A tryptophan on a loop was the most distinctive residue of this site on the target, a DUF427 domain-containing protein from Actinomycetota. Nearby lay a hydrophobic stretch of strand and a second loop carrying proline, leucine and a pair of arginines.

Target sequence: MVEAAFNGHVIARSGDILIVEGNHYFPPADVEARFLKRSWLKTLCPWKGIASYYTIEVSGATGRNAAWTYRHPSPLARRIKNHVAFSGDVRVVEV

Starting antibody Fv: VH: EVQLVQSGAEVKKPGSSVKVSCKASGGTGSNSYISWVRQAPGQGLEWMGAILVIVDKTNYAQKFQGRVTITADESTSTAYMELSSLRSEDTAVYYCARFNIMYSFTFYWGQGTLVTVSS VL: NFMLTQPHSVSESPGKTVTISCTRSSGSIKDEFVQWYQQRPGSAPTTVIYEDDKRPSGVPDRFSGSIDSSSNSASLTISGLKTEDEADYYCQSIEFLSLSMIFGGGTKLTVL

This is the structural model for those sequences.
Amino acid sequence: MVEAAFNGHVIARSGDILIVEGNHYFPPADVEARFLKRSWLKTLCPWKGIASYYTIEVSGATGRNAAWTYRHPSPLARRIKNHVAFSGDVRVVEV
Amino acid sequence: EVQLVQSGAEVKKPGSSVKVSCKASGGTGSNSYISWVRQAPGQGLEWMGAILVIVDKTNYAQKFQGRVTITADESTSTAYMELSSLRSEDTAVYYCARFNIMYSFTFYWGQGTLVTVSS
Amino acid sequence: NFMLTQPHSVSESPGKTVTISCTRSSGSIKDEFVQWYQQRPGSAPTTVIYEDDKRPSGVPDRFSGSIDSSSNSASLTISGLKTEDEADYYCQSIEFLSLSMIFGGGTKLTVL
Repeated sequence: MVEAAFNGHVIARSGDILIVEGNHYFPPADVEARFLKRSWLKTLCPWKGIASYYTIEVSGATGRNAAWTYRHPSPLARRIKNHVAFSGDVRVVEV
Repeated sequence: EVQLVQSGAEVKKPGSSVKVSCKASGGTGSNSYISWVRQAPGQGLEWMGAILVIVDKTNYAQKFQGRVTITADESTSTAYMELSSLRSEDTAVYYCARFNIMYSFTFYWGQGTLVTVSS
Repeated sequence: NFMLTQPHSVSESPGKTVTISCTRSSGSIKDEFVQWYQQRPGSAPTTVIYEDDKRPSGVPDRFSGSIDSSSNSASLTISGLKTEDEADYYCQSIEFLSLSMIFGGGTKLTVL
């Protein structure tokens, strides 16, 4: 079981995560979407595709672009479609 | 349609190395996933390793870790597989297989390269 | 970490239909695309099905692929069998975490 926490709040919890290039990818159903605000920021991974970002807002704290997802991943990265990963500003721990 | 043309058959002695090439005609792609797969006489397909060219990332099957090196030269649209410390059980046909990571999950195969390891 | 298991051989008469199974040992068959390859004696493999159920250009529509989540397997179905279909058939998927190709053990199809 893995939890992601920001500003003392658990924002994702899953026993079904995938670790890719050191990042924990949470299934979308295991993420508290109410804390995630869409960002206009997008980046390109050469083999995974275009990442779309979220800003995390919890109890007055802001984690700008601290989460991302691949809504339309490349065929090779299909397995992580719509999964959410978090930057180092979010504490990800095994519990 | 991309054609993959491999280097010719080789006869090698035990303990030596072999380097097989795989050239893509009609262009390259830094967007290539290029895999090396071998087939011993009468046996199935055995994955050896692959290179994800755009990020120069290689992964090897544990059985071949330490003996296989896979590289790609984008300027010549050519990938290479080198297998060292050859033994008689390395006698096989060696194939390259490629797909373009930006398109469909369709692999195209080279014609194969027979490597015979005999004492 | 998963294996793909195929029957060692299958046979059927010309004009009939054969189905070759490919069962995944762990995780869901739906997690990764399944490809099917045909290999005639002395030849390199060629793709007959990609991305579970799609045919490359030039592959006859009597070749079809399917996924069955309940048995955790993929299937290659060849209808209207011809003697030219006699070959070895391999299923293949990707192990995502290692990006490695996982092959089934192969199935020898004999057309009687």

All structures and binding outcomes here were computed, and none was measured experimentally. H: and L: mark the binder's heavy and light chains, each numbered sequentially, and unprefixed residues belong to the target.

At the start, the heavy chain covered P46, W47, P75 and L76, while the light chain shared W47 and L76 and reached V20 and the stretch from A77 to I80. Each design was compared with the template, meaning the best design up to that point.

## Design 1

H:F105→I + L:F96→I — predicted call: worse. In the template, H:F105 in CDR-H3 rested on P75 and L76, and L:F96 in CDR-L3 sat among V20, W47, A77, R79 and I80. With both rings replaced by smaller, branched side chains, the binder could not be placed reliably. Neither substitution could be blamed alone.

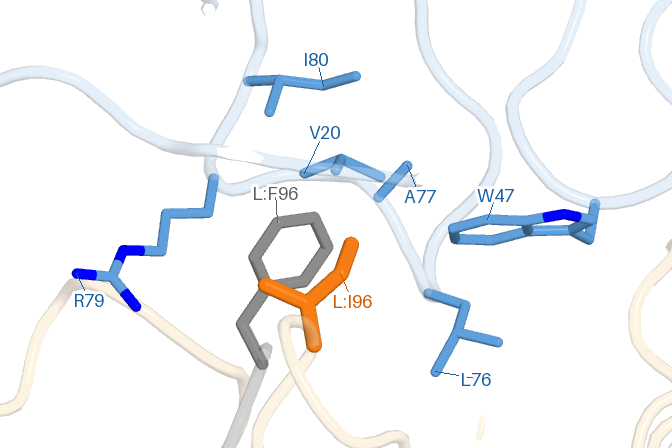
L:F96→I beside V20, W47 and I80, with the old side chain gray, the new one orange and target residues blue. Only one of the repeated predictions is pictured each time, with dashes for its possible hydrogen bonds; the discussion ignores those that don't recur across predictions.

## Design 2

L:F33→Y on the target: a probable large improvement in predicted binding. This CDR-L1 phenylalanine had leaned on R78, and tyrosine reached P75 as well. Elsewhere, L:D52 gained a salt bridge to R78, and L:I94 and L:F96 met L76. Adding a hydroxyl while keeping the ring may have seated the light chain better along that loop. This became the template.

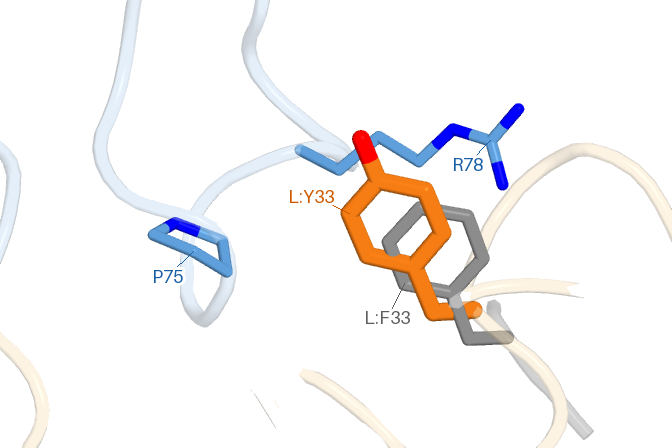
L:F33→Y with P75 and R78.

## Design 3

With L:F96→W in place, the binder was predicted to fall far short of the template. The phenylalanine had touched V20, W47, L76, A77, R79 and I80, whereas the tryptophan variant yielded no trustworthy complex. A space bordered by the strand and both loops may have had no room for the larger indole.

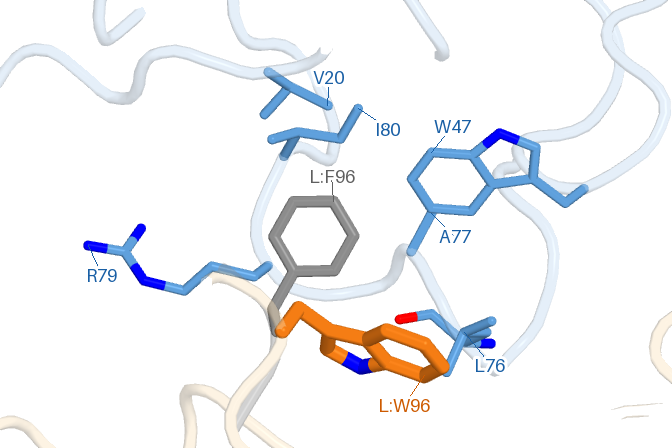
L:F96→W overlaid on the earlier pose, near V20, W47, L76 and I80.

## Design 4

L:E32→R — predicted call: far worse. The CDR-L1 glutamate had only grazed R78 and R79, yet the binding geometry became uncertain with arginine there. Placing a positive charge beside the target's arginines plausibly caused repulsion, which needs no close packing.

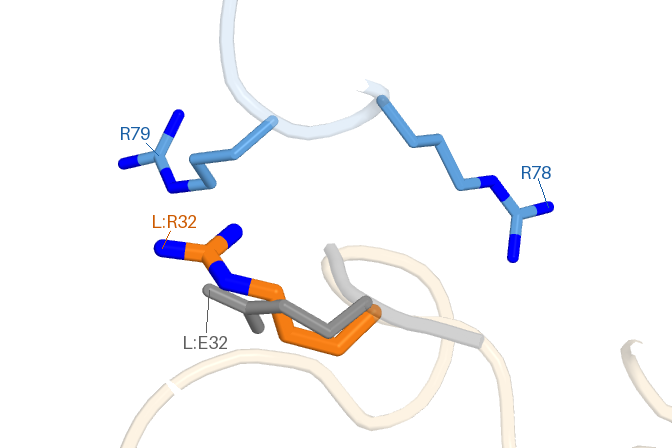
L:E32→R overlaid on the earlier pose, beside R78 and R79.

## Design 5

L:Y33→H on the target: a probable large impairment in modelled binding. Histidine stayed against R78 and hydrogen-bonded to it, and L:D31 added a backbone hydrogen bond there. However, the P75 contact and the salt bridge from L:D52 to R78 disappeared. The new bonds apparently did not make up for what the larger ring had supported.

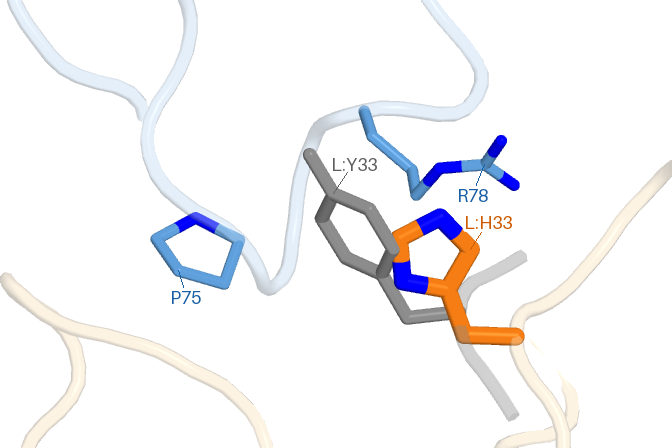
L:Y33→H with P75 and R78.

## Design 6

With H:I101→L + L:F96→V in place, the modelled binder underperformed the template by a wide margin. H:I101 in CDR-H3 had lain against W47, which L:F96 also touched, and no dependable pose emerged for the variant. Valine was probably too short to span the phenylalanine's space, though the two substitutions were not separated.

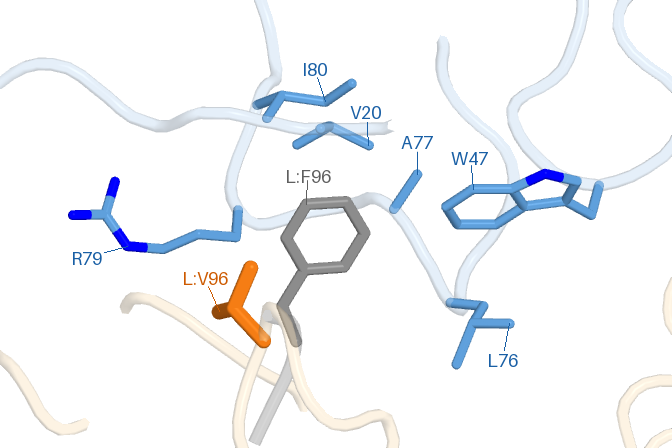
L:F96→V overlaid on the earlier pose, near V20, W47, L76 and I80.

## Design 7

L:F96→P — predicted call: far worse. Proline removed the aromatic ring from between V20, W47 and I80, and would also have constrained the CDR-L3 backbone. The complex was again too uncertain to read. Together, the variants here suggested a need for phenylalanine's particular size and flat shape.

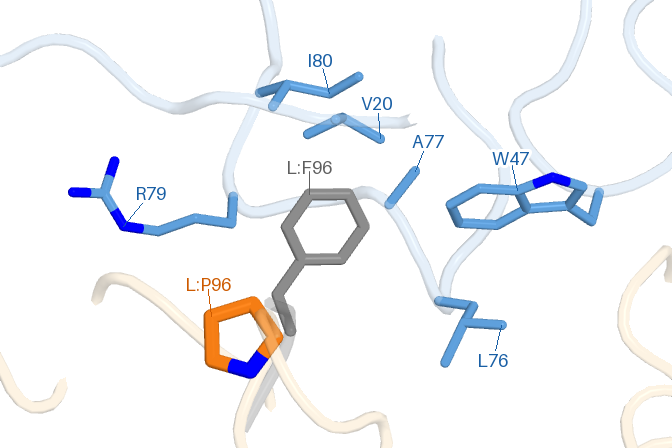
L:F96→P overlaid on the earlier pose, near V20, W47, L76 and I80.

## Design 8

L:D31→Y on the target: a probable improvement in computed binding. The CDR-L1 aspartate had both touched R79 and formed a salt bridge with it. Tyrosine kept only the packing, and H:L52 lost contact with L76. An aromatic face can lie favorably against arginine, which may have been worth more than a charge pair competing with water. The substitution was carried forward.

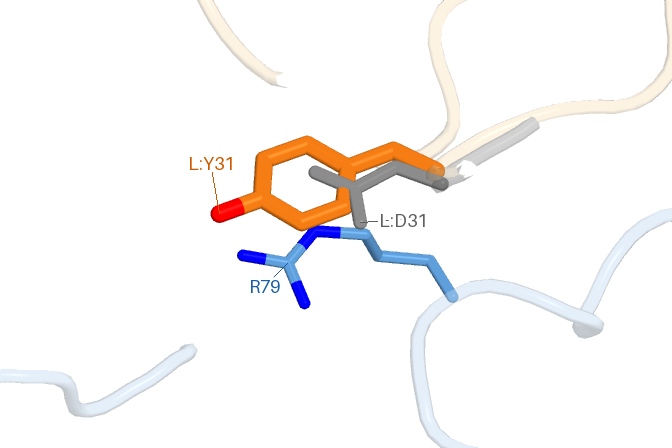
L:D31→Y beside R79.

## Design 9

With L:L97→E in place, the binder was expected to bind far less well than the template. The CDR-L3 leucine had rested on L18 in the target's strand. Glutamate kept that contact and added a hydrogen bond to the I19 backbone, so the contacts alone did not explain the drop. The cost of partly burying a charge was one possibility.

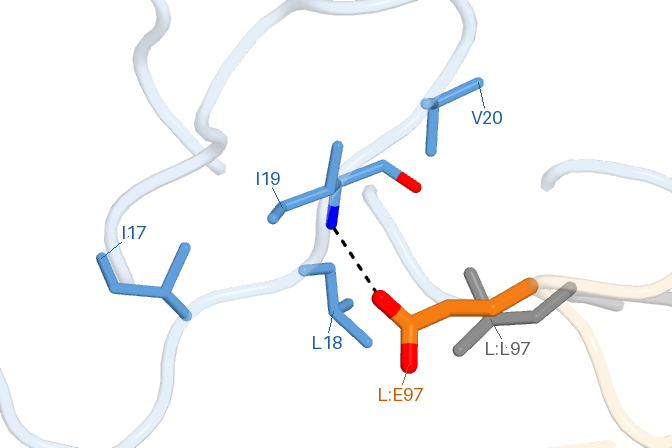
L:L97→E alongside I17, L18, I19 and V20.

## Design 10

H:L52→I + H:F105→M — predicted call: better. Isoleucine in CDR-H2 met W47 as leucine had, and methionine took over the phenylalanine's contacts with P75 and L76. With the partners unchanged, a closer hydrophobic fit was a reasonable guess, but neither substitution could take the credit alone. Both entered the template.

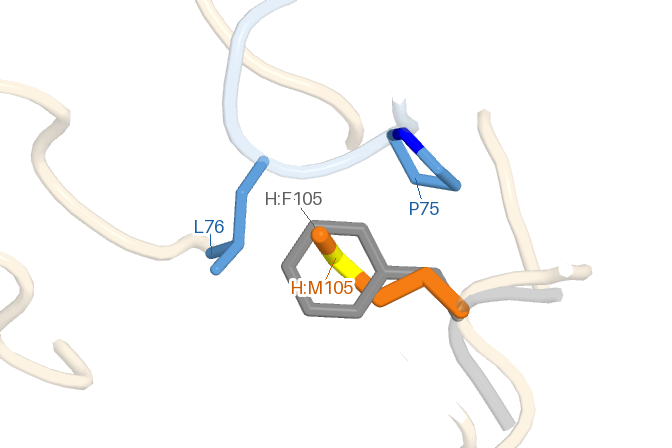
H:F105→M with P75 and L76.

## Design 11

H:I101→V + L:E32→D on the target: a probable impairment in predicted binding. Valine still touched W47 and L76, and aspartate, like glutamate, only brushed R78 and R79. Each side chain lost a carbon, perhaps loosening the packing or shifting the charge, but the contacts revealed no clear cause.

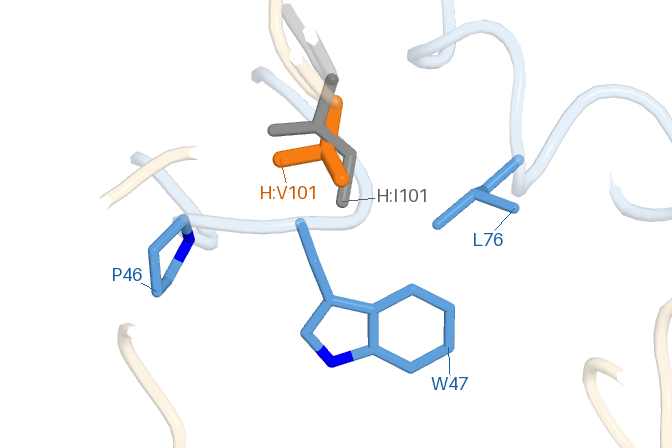
H:I101→V near P46, W47 and L76.

## Design 12

With L:Y31→L in place, the binder appeared in the prediction to underperform the template. Leucine kept the contact with R79, and L:E32 also settled against that arginine. Since tyrosine beat both aspartate and leucine here, R79 seemed to prefer a broad aromatic surface.

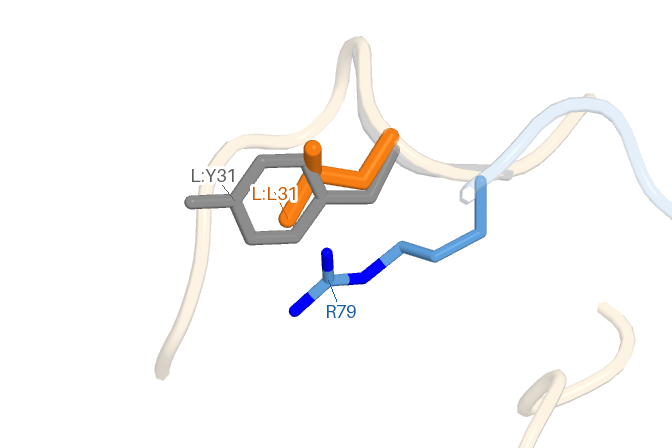
L:Y31→L beside R79.

## Design 13

L:Y33→Q — predicted call: worse. Glutamine lay against R78 and hydrogen-bonded to it but gave up P75. R78 also lost its backbone hydrogen bond with L:K30 and its salt bridge with L:D52. New contacts from H:Y33 and H:I52 to L76, and from H:F99 to P75, apparently did not compensate.

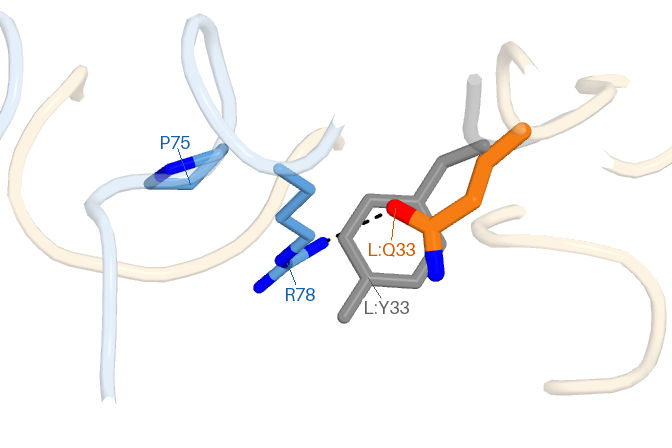
L:Y33→Q with P75 and R78.

## Design 14

L:Y33→P on the target: a probable impairment in modelled binding. Proline retained R78 but not P75. Although H:Y33 picked up L76, L:I94 came away from it, and H:V55 left W47. Proline's compact ring probably could not bridge the target loop as tyrosine had.

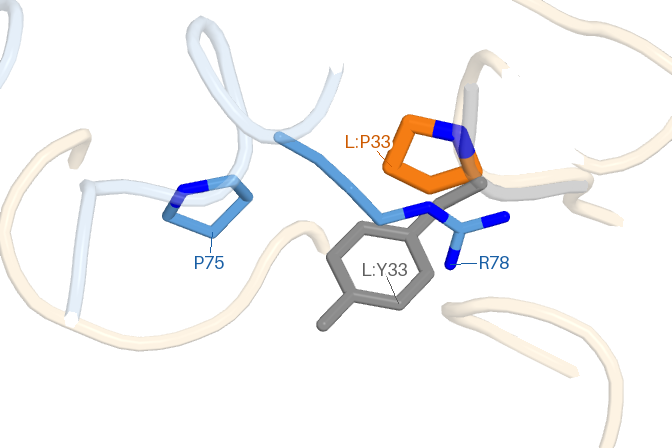
L:Y33→P with P75 and R78.

## Design 15

With H:Y33→N in place, the binder was predicted to trail the template. This tyrosine, in CDR-H1, had only skimmed L76, and asparagine made no consistent contact with the target. H:F99 also lost its hold on L76, suggesting that the tyrosine had helped position that CDR-H3 side chain.

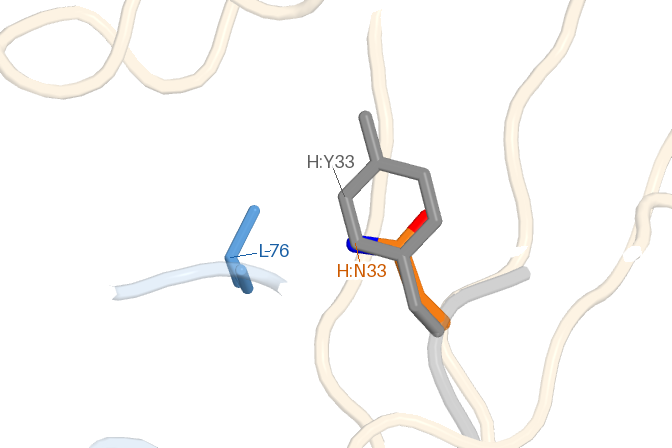
H:Y33→N near L76.

## Design 16

H:M105→E — predicted call: worse. Methionine had covered P75 and L76, whereas glutamate found no lasting partner on the target. L:L99 also lost L76, although H:Y33 gained it and H:F99 reached P75. A carboxylate was presumably a poor match for these nonpolar side chains.

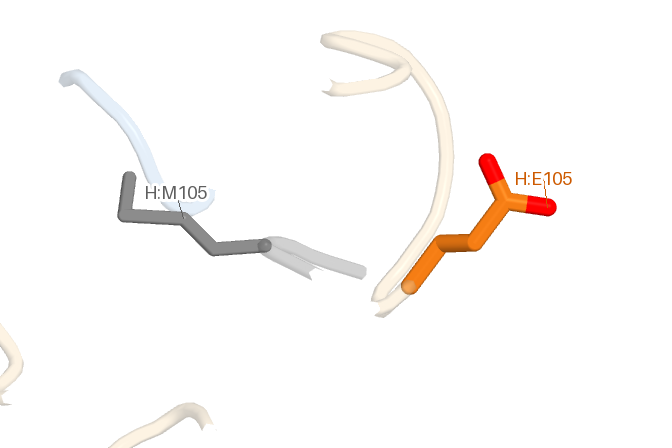
H:M105→E, with the old binder overlaid on the new pose and no target residue near enough to draw.

## Design 17

L:Y33→D on the target: a probable impairment in computed binding. Aspartate traded the ring's packing against P75 and R78 for a salt bridge to R78. The backbone hydrogen bond between L:K30 and R78 vanished, while H:Y33 and H:I52 gained L76. Every alternative to tyrosine here lacked the P75 contact, making that reach the most consistent explanation for its advantage.

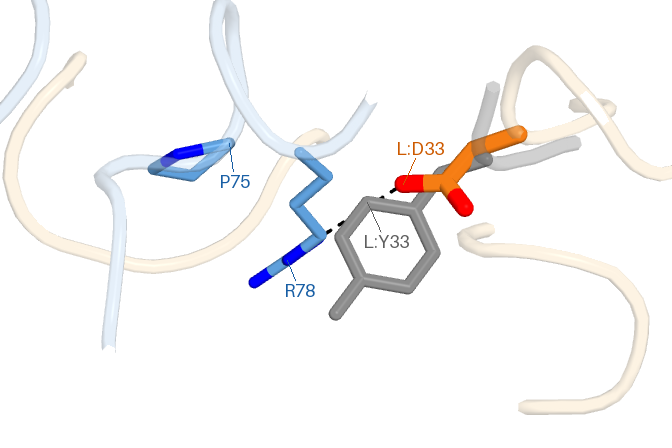
L:Y33→D with P75 and R78.

## Design 18

With L:L97→I + L:L99→E in place, the modelled binder fell behind the template. Isoleucine preserved the L18 contact, but glutamate gave up the packing of L:L99 against L76 and scarcely reached W47. L:K30 lost its backbone hydrogen bond to R78, while H:I52 gained L76. Charge beside a hydrophobic patch was a plausible cause, although neither CDR-L3 substitution was tested alone.

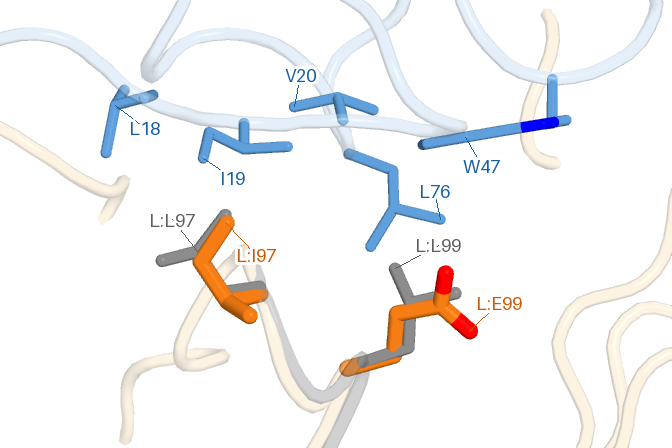
L:L97→I + L:L99→E with L18, I19, V20, W47 and L76.

## The overall best and the target's preferences

Design 10 was the overall best, with a confidently modelled interface and far better predicted binding than the start. It carried H:L52→I + H:F105→M + L:D31→Y + L:F33→Y.

Final sequence: VH: EVQLVQSGAEVKKPGSSVKVSCKASGGTGSNSYISWVRQAPGQGLEWMGAIIVIVDKTNYAQKFQGRVTITADESTSTAYMELSSLRSEDTAVYYCARFNIMYSMTFYWGQGTLVTVSS VL: NFMLTQPHSVSESPGKTVTISCTRSSGSIKYEYVQWYQQRPGSAPTTVIYEDDKRPSGVPDRFSGSIDSSSNSASLTISGLKTEDEADYYCQSIEFLSLSMIFGGGTKLTVL

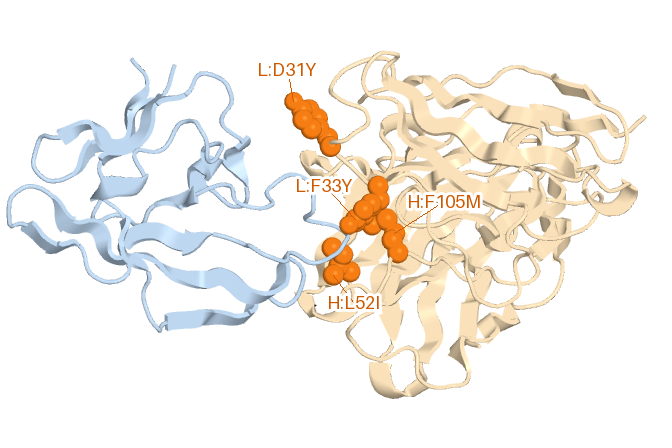
The whole final complex, with the target pale blue, the binder pale orange and side chains that differ from the start as orange spheres.

The predictions favored a hydrophobic center around W47 and L76. L:F96 linked both target loops to V20, and every design that replaced it fared worse. Around it, the preferred set was nonpolar: H:I52 and H:V55 on W47, H:I54 on P46, H:I101 across W47 and L76, and H:M105 on P75 and L76. H:F99, L:I94 and L:L99 completed the cover of L76, possibly with support from H:Y33, and L:L97 rested on L18.

At the arginines, the predictions favored tyrosines, with L:Y33 spanning P75 and R78 and L:Y31 lying against R79. R78 also took a salt bridge from L:D52 and a backbone hydrogen bond from L:K30.

The predictions argued against arginine in place of L:E32, glutamate in place of the hydrophobic contact residues, and smaller side chains at either of those light-chain tyrosines. A new hydrogen bond or salt bridge did not improve predicted binding when it came at the expense of a well-placed aromatic or nonpolar side chain.